# Tuning a nanobody against a Flavobacteriales protein

The starting design is a 124-residue nanobody aimed at an organic solvent tolerance-like N-terminal domain-containing protein from Flavobacteriales. All structures and binding effects here are computed and would need testing in the lab.

Target: MKNIYALLFIMLSFSFFGQEEIPEISWDDLVIKDFEEATSETGGTFKKAVLTKEQKALDGTKIIMAGNYHVLDNFGSKTYLLSREEIIMHPMQRDEVIRLKMDKDPEIYFGRKLKISGVLHIDTDPEAETIYYITDVKKVKNTGKIEGED

Starting nanobody: QVQLQESGGGLVQAGDSLRLSCAASGRTSSIVIMGWFRQAPGKEREFVAGIFWSSGSTHYADFVKGRFTISRDNVKNTVYLQMNSLKPEDTAVYYCAALAFGSPSSTRFLDFYWGQGTQVTVSS

The predicted pose of the binder on its target:
Amino acid sequence: MKNIYALLFIMLSFSFFGQEEIPEISWDDLVIKDFEEATSETGGTFKKAVLTKEQKALDGTKIIMAGNYHVLDNFGSKTYLLSREEIIMHPMQRDEVIRLKMDKDPEIYFGRKLKISGVLHIDTDPEAETIYYITDVKKVKNTGKIEGED
Amino acid sequence: QVQLQESGGGLVQAGDSLRLSCAASGRTSSIVIMGWFRQAPGKEREFVAGIFWSSGSTHYADFVKGRFTISRDNVKNTVYLQMNSLKPEDTAVYYCAALAFGSPSSTRFLDFYWGQGTQVTVSS
Repeated sequence: MKNIYALLFIMLSFSFFGQEEIPEISWDDLVIKDFEEATSETGGTFKKAVLTKEQKALDGTKIIMAGNYHVLDNFGSKTYLLSREEIIMHPMQRDEVIRLKMDKDPEIYFGRKLKISGVLHIDTDPEAETIYYITDVKKVKNTGKIEGED
Repeated sequence: QVQLQESGGGLVQAGDSLRLSCAASGRTSSIVIMGWFRQAPGKEREFVAGIFWSSGSTHYADFVKGRFTISRDNVKNTVYLQMNSLKPEDTAVYYCAALAFGSPSSTRFLDFYWGQGTQVTVSS
């Protein structure tokens, strides 16, 4: 009887203590320090991002990140973005924008600051629209609670 | 890659209206935002108004206070700034600007392109 309660207590402690914390990453973590020139099969030149080992390790991981939310509407084709700075005020480097892969617009207004969670993906293909994109996007409230979690 | 040509500036009296135009050429399919900045003598260049090219969503600096209206003509690749109730403090060189997608050979996602500017002078 005592051994059963001790085991249950240990299991409850491990469950509580073992709760994963989703890391919040910064725009500084995503800065690309180096680009290399590459030539396509058709002879065009492009700049390919060179990732650090730390950046490669972020690929496919769940993260929290904050930025400025934008929707670029090209005649019904919508692109959802998180950016380091407001688009209208600044030219923008390729490492200062993240594409958000979402099924629908979550009614977020232009230029609104937003904190999100999701799975970060890194695409160094020079024909990729963005180096960074996030899937499974969820809003993180000012309380720190991720929308859609109980 | 994007060239911008302004027109419509001039000398007017306080209370008058002017309409500025800016025609874009070159890689116009890459344009995301067009807009206007201004620079008065001895001052830094400041944002006036912007319009998202596809959606037509507009944004204005606070000092505009409903006196200026930005609009676009997608067929002509032209943006307009209608300036009403002009004041002497609106005297400046007005610059057309475009934000466009960077090319694959660029490290930029969005690049700025500037026109040559058009002088607006408002006398009292």

Numbering is sequential along each chain. The nanobody's CDR3 loop lies along the target's Met89–Arg94 stretch, making backbone hydrogen bonds to target Lys47, Met92 and Arg94. CDR1 and CDR2 rest on target Leu72, Asp73, Ile87 and Phe110. Each trial mutates the best nanobody so far, called the parent.

## 1. Thr107 to Pro

Thr107 sits against target Phe35 and Lys47 and hydrogen-bonds to Gln93 and the Arg94 backbone. Is Pro expected to increase affinity?

Result: No, a decrease is expected, and the binder's placement becomes uncertain. Proline lacks both a hydroxyl and a backbone NH, which probably disrupts this bonding.

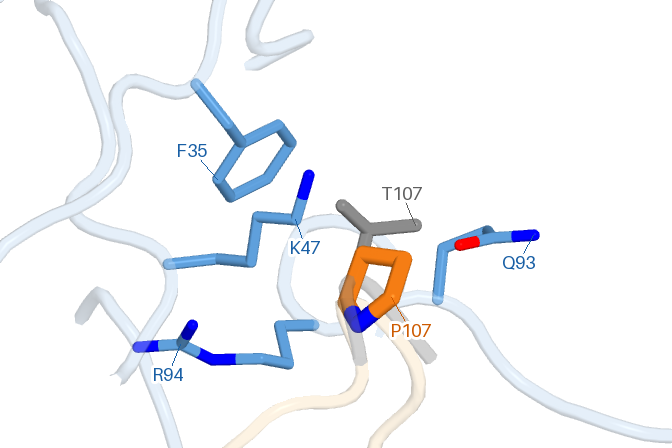
Thr107 to Pro, with the old side chain gray, the new one orange, and target Phe35, Lys47, Gln93 and Arg94 blue. In every panel, a dashed line is a polar contact in that particular model; the text follows the consensus of the predictions, so the two can differ.

## 2. Phe109 to Leu, Leu110 to Arg

Phe109 nestles among target Leu81, Met92, Arg94, Val97 and Thr130, while Leu110 touches Ile87 and Met92. Both bond to the Met92 backbone. Does this variant outperform the parent?

Result: No, it is predicted to bind far worse, with no reliable pose. Losing the ring or placing a charge on a greasy surface could each be responsible.

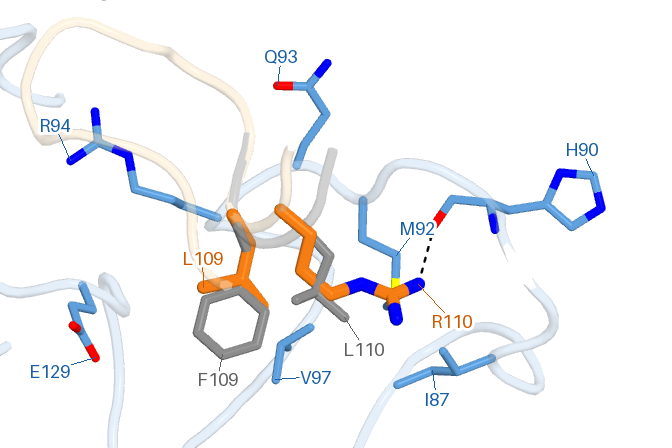
Phe109 to Leu and Leu110 to Arg, near target Ile87, Met92, Arg94 and Val97.

## 3. Leu110 to Met

Met replaces the branched side chain lying on target Ile87 and Met92. Is the effect on affinity positive, negative or null?

Result: Negative, by prediction, and the pose is unresolved. Hydrophobicity alone seems insufficient, perhaps because a longer, more flexible chain fits less snugly.

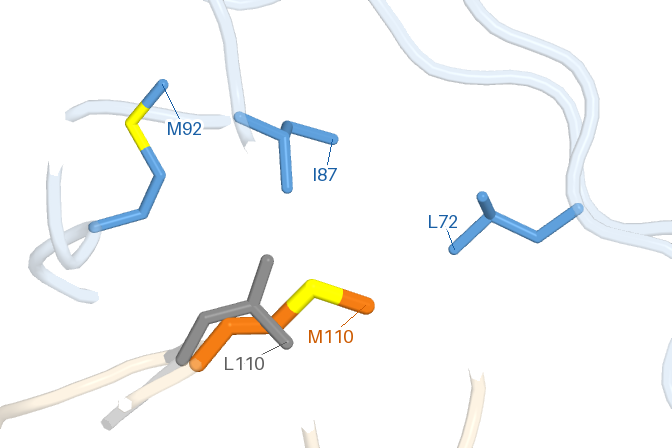
Leu110 to Met, near target Leu72, Ile87 and Met92.

## 4. Ile33 to Leu, Phe112 to Tyr

Ile33 in CDR1 contacts target Ile87, and Phe112 in CDR3 covers target Met89, His90 and Pro91. Does the pair favour or disfavour binding?

Result: It disfavours predicted binding, leaving no trustworthy pose. Both mutations are conservative, and their effects cannot be separated.

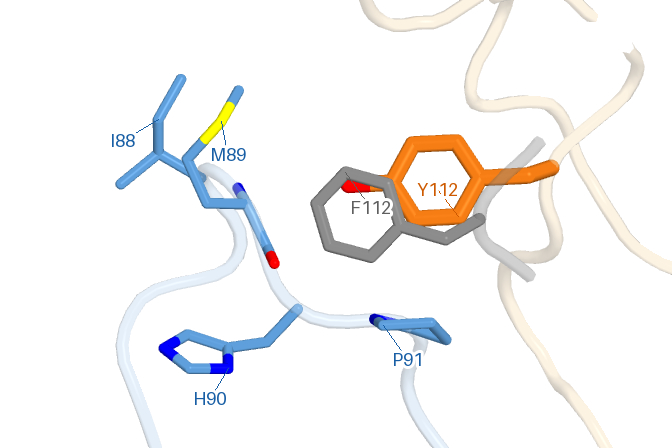
Phe112 to Tyr, beside target Ile88, Met89, His90 and Pro91.

## 5. Thr107 to Ala, Asp111 to Gly

Thr107 hydrogen-bonds to target Gln93 and Arg94, whereas Asp111 only grazes target Pro91. Should affinity rise?

Result: No, it is expected to fall, and the docking is uncertain. Ala removes a hydroxyl and Gly may loosen CDR3, so either could hurt.

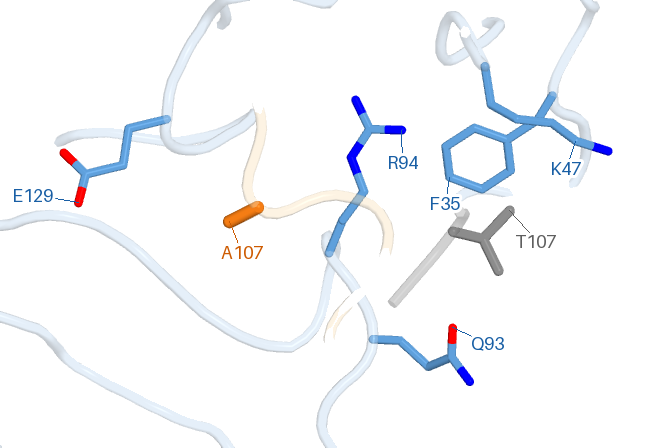
Thr107 to Ala, laid onto the parent's pose, near target Phe35, Lys47, Gln93 and Arg94.

## 6. Ile33 to Pro

Ile33 leans on target Ile87. Does the Pro variant outperform the parent?

Result: No, they are predicted to perform alike, and the parent stays. Pro33 meets target Met89 instead, apparently trading one nonpolar contact for another.

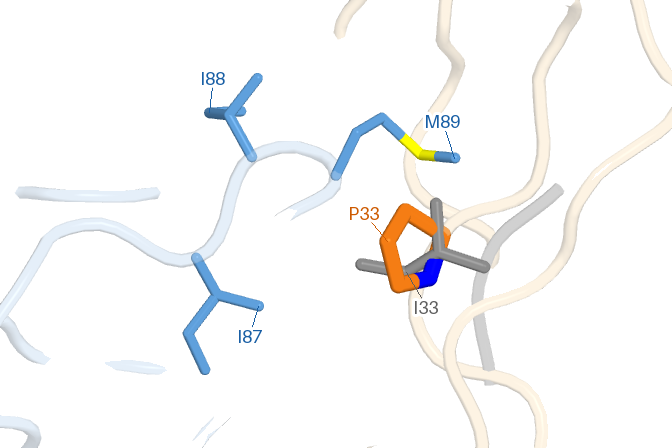
Ile33 to Pro, beside target Ile87, Ile88 and Met89.

## 7. Leu99 to Phe, Ser105 to Gly

These CDR3 residues touch the target lightly, Leu99 at Ile88, His90 and Pro91, and Ser105 at Thr45, Phe46 and Lys47. Is the effect positive, negative or null?

Result: The computed effect is negative, with no settled pose. Crowding by Phe or added flexibility from Gly might explain it.

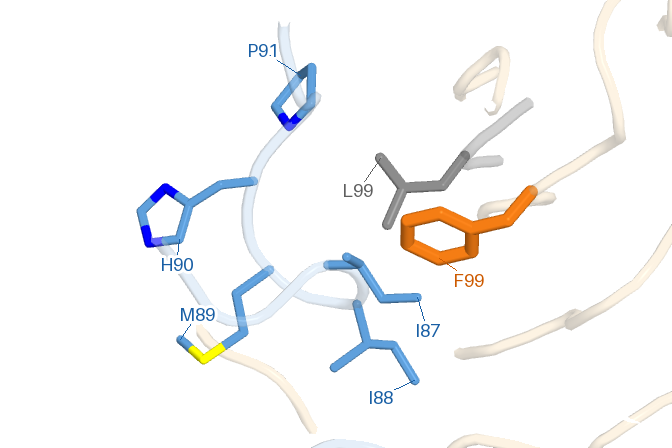
Leu99 to Phe, near target Ile88, His90 and Pro91.

## 8. Gly50 to Asp, Asp111 to Ile

Gly50 in CDR2 has no lasting target contact, and Asp111 brushes target Pro91. Do these mutations favour binding?

Result: They strongly disfavour it in the prediction, and no dependable pose emerges. The old contacts say little about why, though Asp may not fit where Gly did.

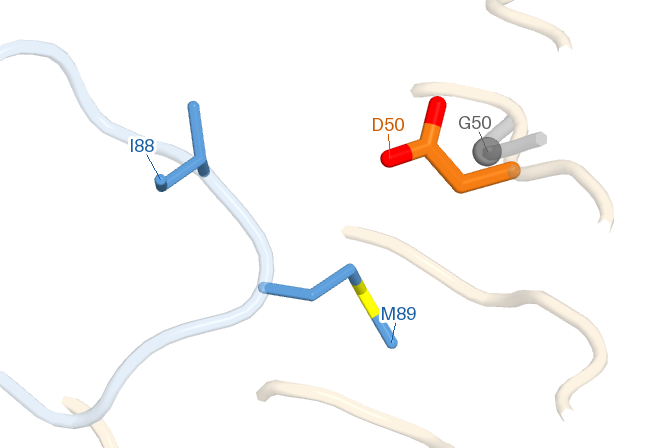
Gly50 to Asp, near target Ile88 and Met89.

## 9. Leu110 to Glu

Leu110 lies on target Ile87 and Met92. Is Glu expected to increase affinity?

Result: No, a decrease is expected, with the pose in doubt. A carboxylate probably gains nothing from these nonpolar neighbours to repay its loss of water.

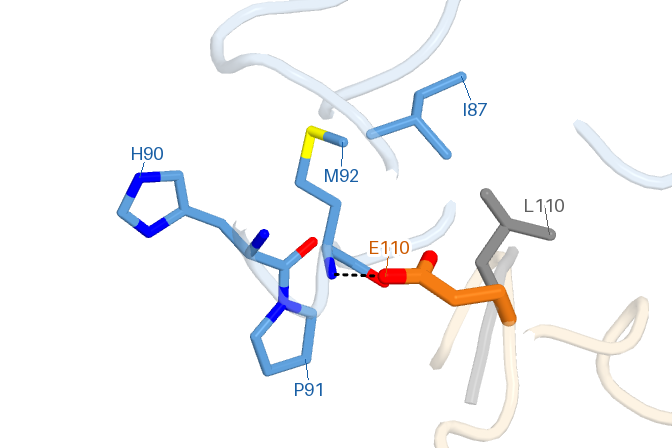
Leu110 to Glu, near target Ile87, His90, Pro91 and Met92.

## 10. Leu99 to Ile, Leu110 to Val

Leu99 skims target Ile88, His90 and Pro91, and Leu110 contacts target Ile87 and Met92. Does this variant outperform the parent?

Result: No, predicted binding is similar, so the parent stays. Ile99 settles on target Ile88, and Val110 keeps Leu's contacts, including the backbone bond. A compact, branched side chain seems to suit position 110.

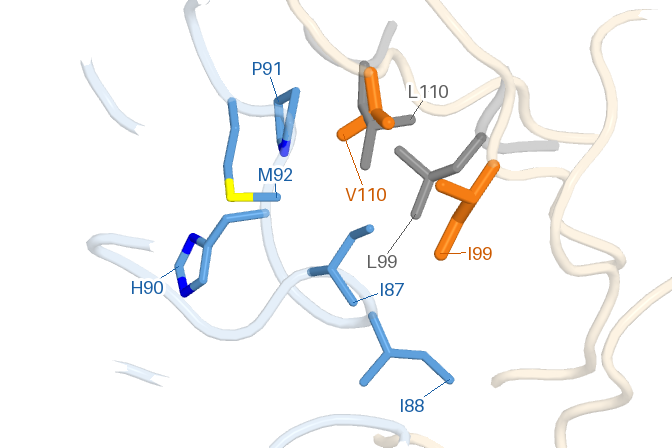
Leu99 to Ile and Leu110 to Val, near target Ile87, Ile88 and Met92.

## 11. Ser55 to Asp, Arg108 to Phe

Ser55 in CDR2 makes no consistent target contact, while Arg108 lies over target Pro91 and Gln93. Is the effect positive, negative or null?

Result: Positive, by prediction, and this becomes the parent. Phe108 keeps both contacts, Asp55 has no steady partner, and binder Phe52 leaves target Phe110. An aromatic ring often sits well on proline, but neither mutation is tested alone.

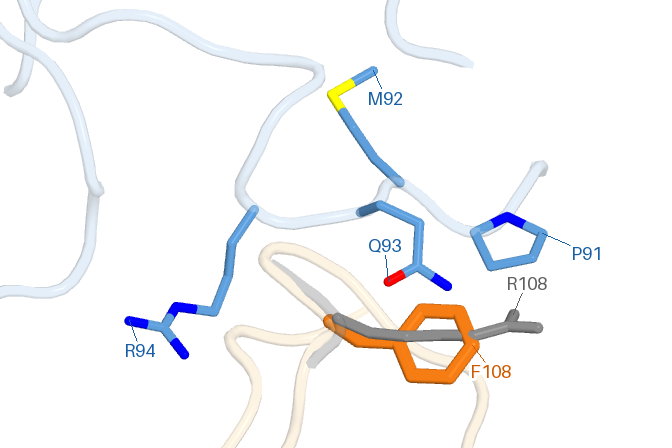
Arg108 to Phe, beside target Pro91, Met92, Gln93 and Arg94.

## 12. Ser103 to Pro

Ser103 in CDR3 has no stable contact with the target. Does Pro favour or disfavour binding?

Result: It favours predicted binding and is carried forward. Pro103 gains no contact to explain this, but it may stiffen the loop in its bound shape.

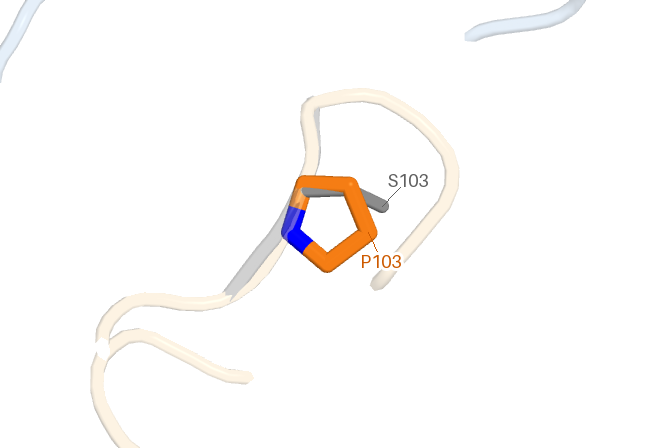
Ser103 to Pro, with no target residue close enough to draw.

## 13. Ser105 to Gly

In this parent, Ser105 rests on target Thr45. Is Gly expected to raise affinity?

Result: No, a drop is expected. Gly105 makes backbone bonds to target Lys47 and Pro126, but binder Pro104 loses its own to Lys47. That loss, or a floppier loop, may outweigh the new bonds.

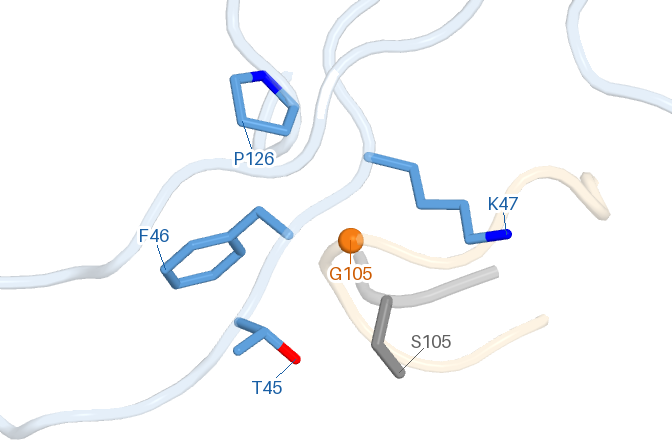
Ser105 to Gly, near target Thr45, Phe46, Lys47 and Pro126.

## 14. Phe112 to Val

Phe112 spans target Met89, His90 and Pro91. Does the Val variant outperform the parent?

Result: No, they are modelled as about equal, and the parent stays. Val112 keeps His90 and Pro91 but loses Met89, while binder Phe109 picks up target Leu72 and Glu129. The ring at 112 appears dispensable.

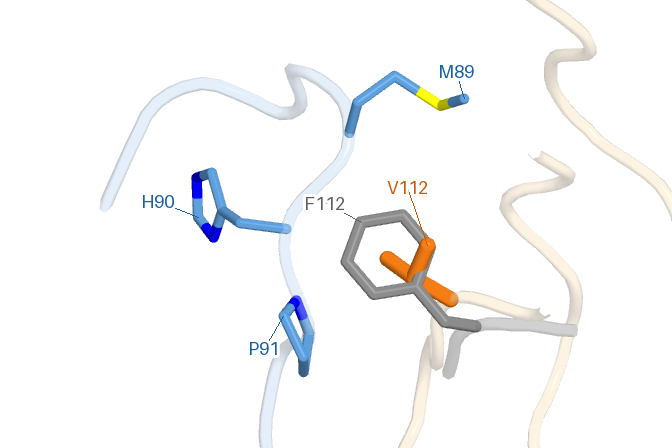
Phe112 to Val, beside target Met89, His90 and Pro91.

## 15. Thr107 to Ile, Phe109 to Gly

Thr107 touches target Phe35 and bonds to Gln93 and Arg94. Phe109 fills the target pocket around Leu81 and Val97. Is the effect positive, negative or null?

Result: The predicted effect is negative, and the binder shifts. Ile107 meets target Met92 and Glu129, while Gly109 scarcely reaches Glu129. Both positions lose their hydrogen bonds, which a new salt bridge from binder Asp55 to target Arg112 apparently cannot offset.

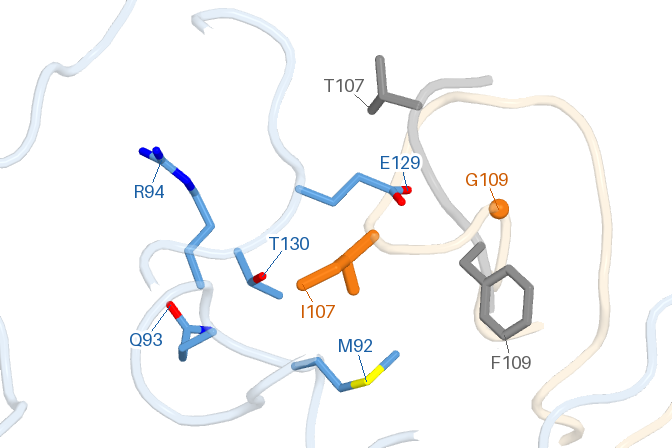
Thr107 to Ile and Phe109 to Gly, with the parent laid onto the new pose, near target Met92, Arg94 and Glu129.

## 16. Phe52 to Tyr, Ser105 to Gly

Phe52 in CDR2 now touches target Ile87, and Ser105 touches target Thr45. Does the pair favour binding?

Result: It strongly disfavours predicted binding. Tyr52 moves to target Ile88, and Gly105 again takes over Pro104's bond to target Lys47. Gly105 alone costs less, so Tyr52 probably adds a penalty, perhaps by putting a hydroxyl in nonpolar surroundings.

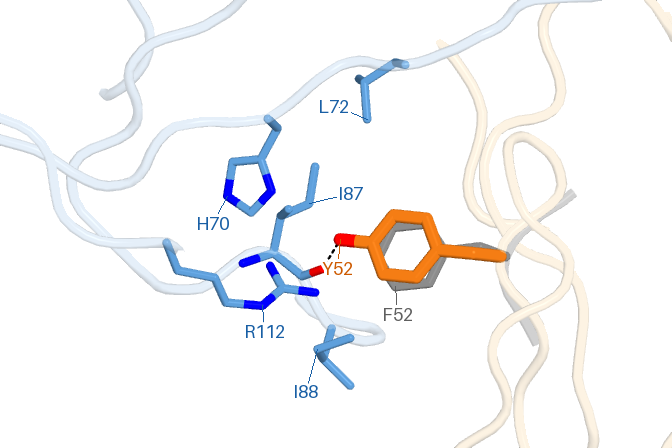
Phe52 to Tyr, near target His70, Leu72, Ile87 and Ile88.

## 17. Phe101 to Leu, Phe112 to Leu

In CDR3, Phe101 contacts target Leu72, and Phe112 covers target Met89, His90 and Pro91. Is affinity expected to increase?

Result: Yes, an increase is expected, and both mutations are kept. Leu101 has no steady target contact, while Leu112 holds Met89 and Pro91. Smaller side chains may let the loop seat better, but the contacts do not explain the gain.

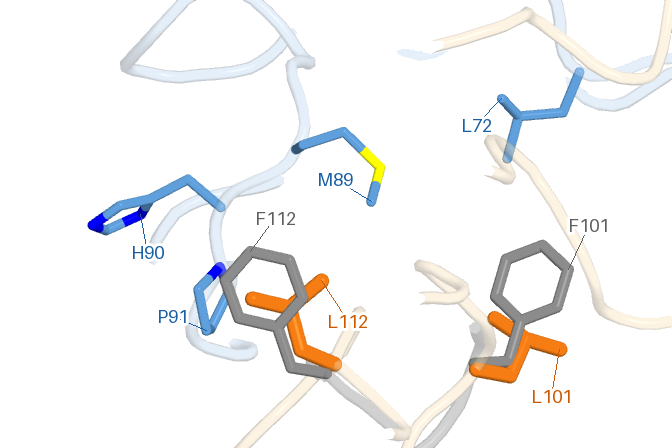
Phe101 to Leu and Phe112 to Leu, near target Leu72, Met89, His90 and Pro91.

## What this target wants

The best design comes from trial 17 and carries Asp55, Leu101, Pro103, Phe108 and Leu112. It is predicted to bind far better than the start, with a confidently modelled interface.

Final nanobody: QVQLQESGGGLVQAGDSLRLSCAASGRTSSIVIMGWFRQAPGKEREFVAGIFWSDGSTHYADFVKGRFTISRDNVKNTVYLQMNSLKPEDTAVYYCAALALGPPSSTFFLDLYWGQGTQVTVSS

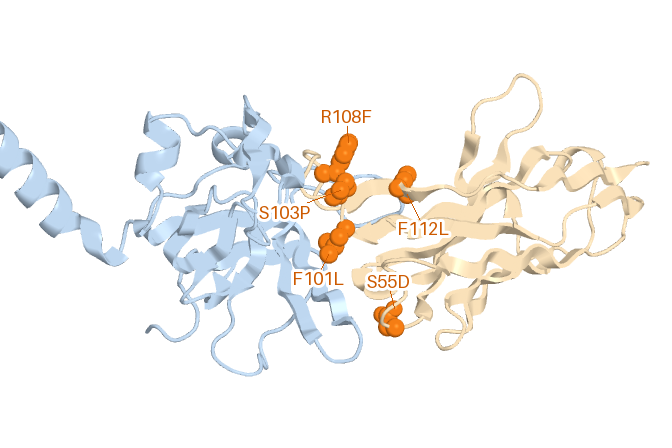
The final complex, with the target pale blue, the binder pale orange and the mutated side chains as orange spheres.

The predictions favour a CDR3 that keeps its backbone bonds to target Lys47, Met92 and Arg94. In the binder, that means Thr107 for its bond to target Gln93, Phe109 in the hydrophobic pocket, and a compact, branched residue at 110 against target Ile87.

Around that core, the favoured design has Phe108 over target Pro91 and Leu112 on target Met89 and Pro91, though each arrives with a second mutation. Pro103 helps on its own, probably by bracing the loop. Nonpolar binder residues at 32, 33, 37 and 47 cover target Leu72 and Ile87–Met89.

The predictions argue against Gly at 105, Pro at 107, Met or a charge at 110, and probably Tyr at 52. Shrinking Phe109 and combining Asp50 with Ile111 also look risky, on the evidence of paired mutations only.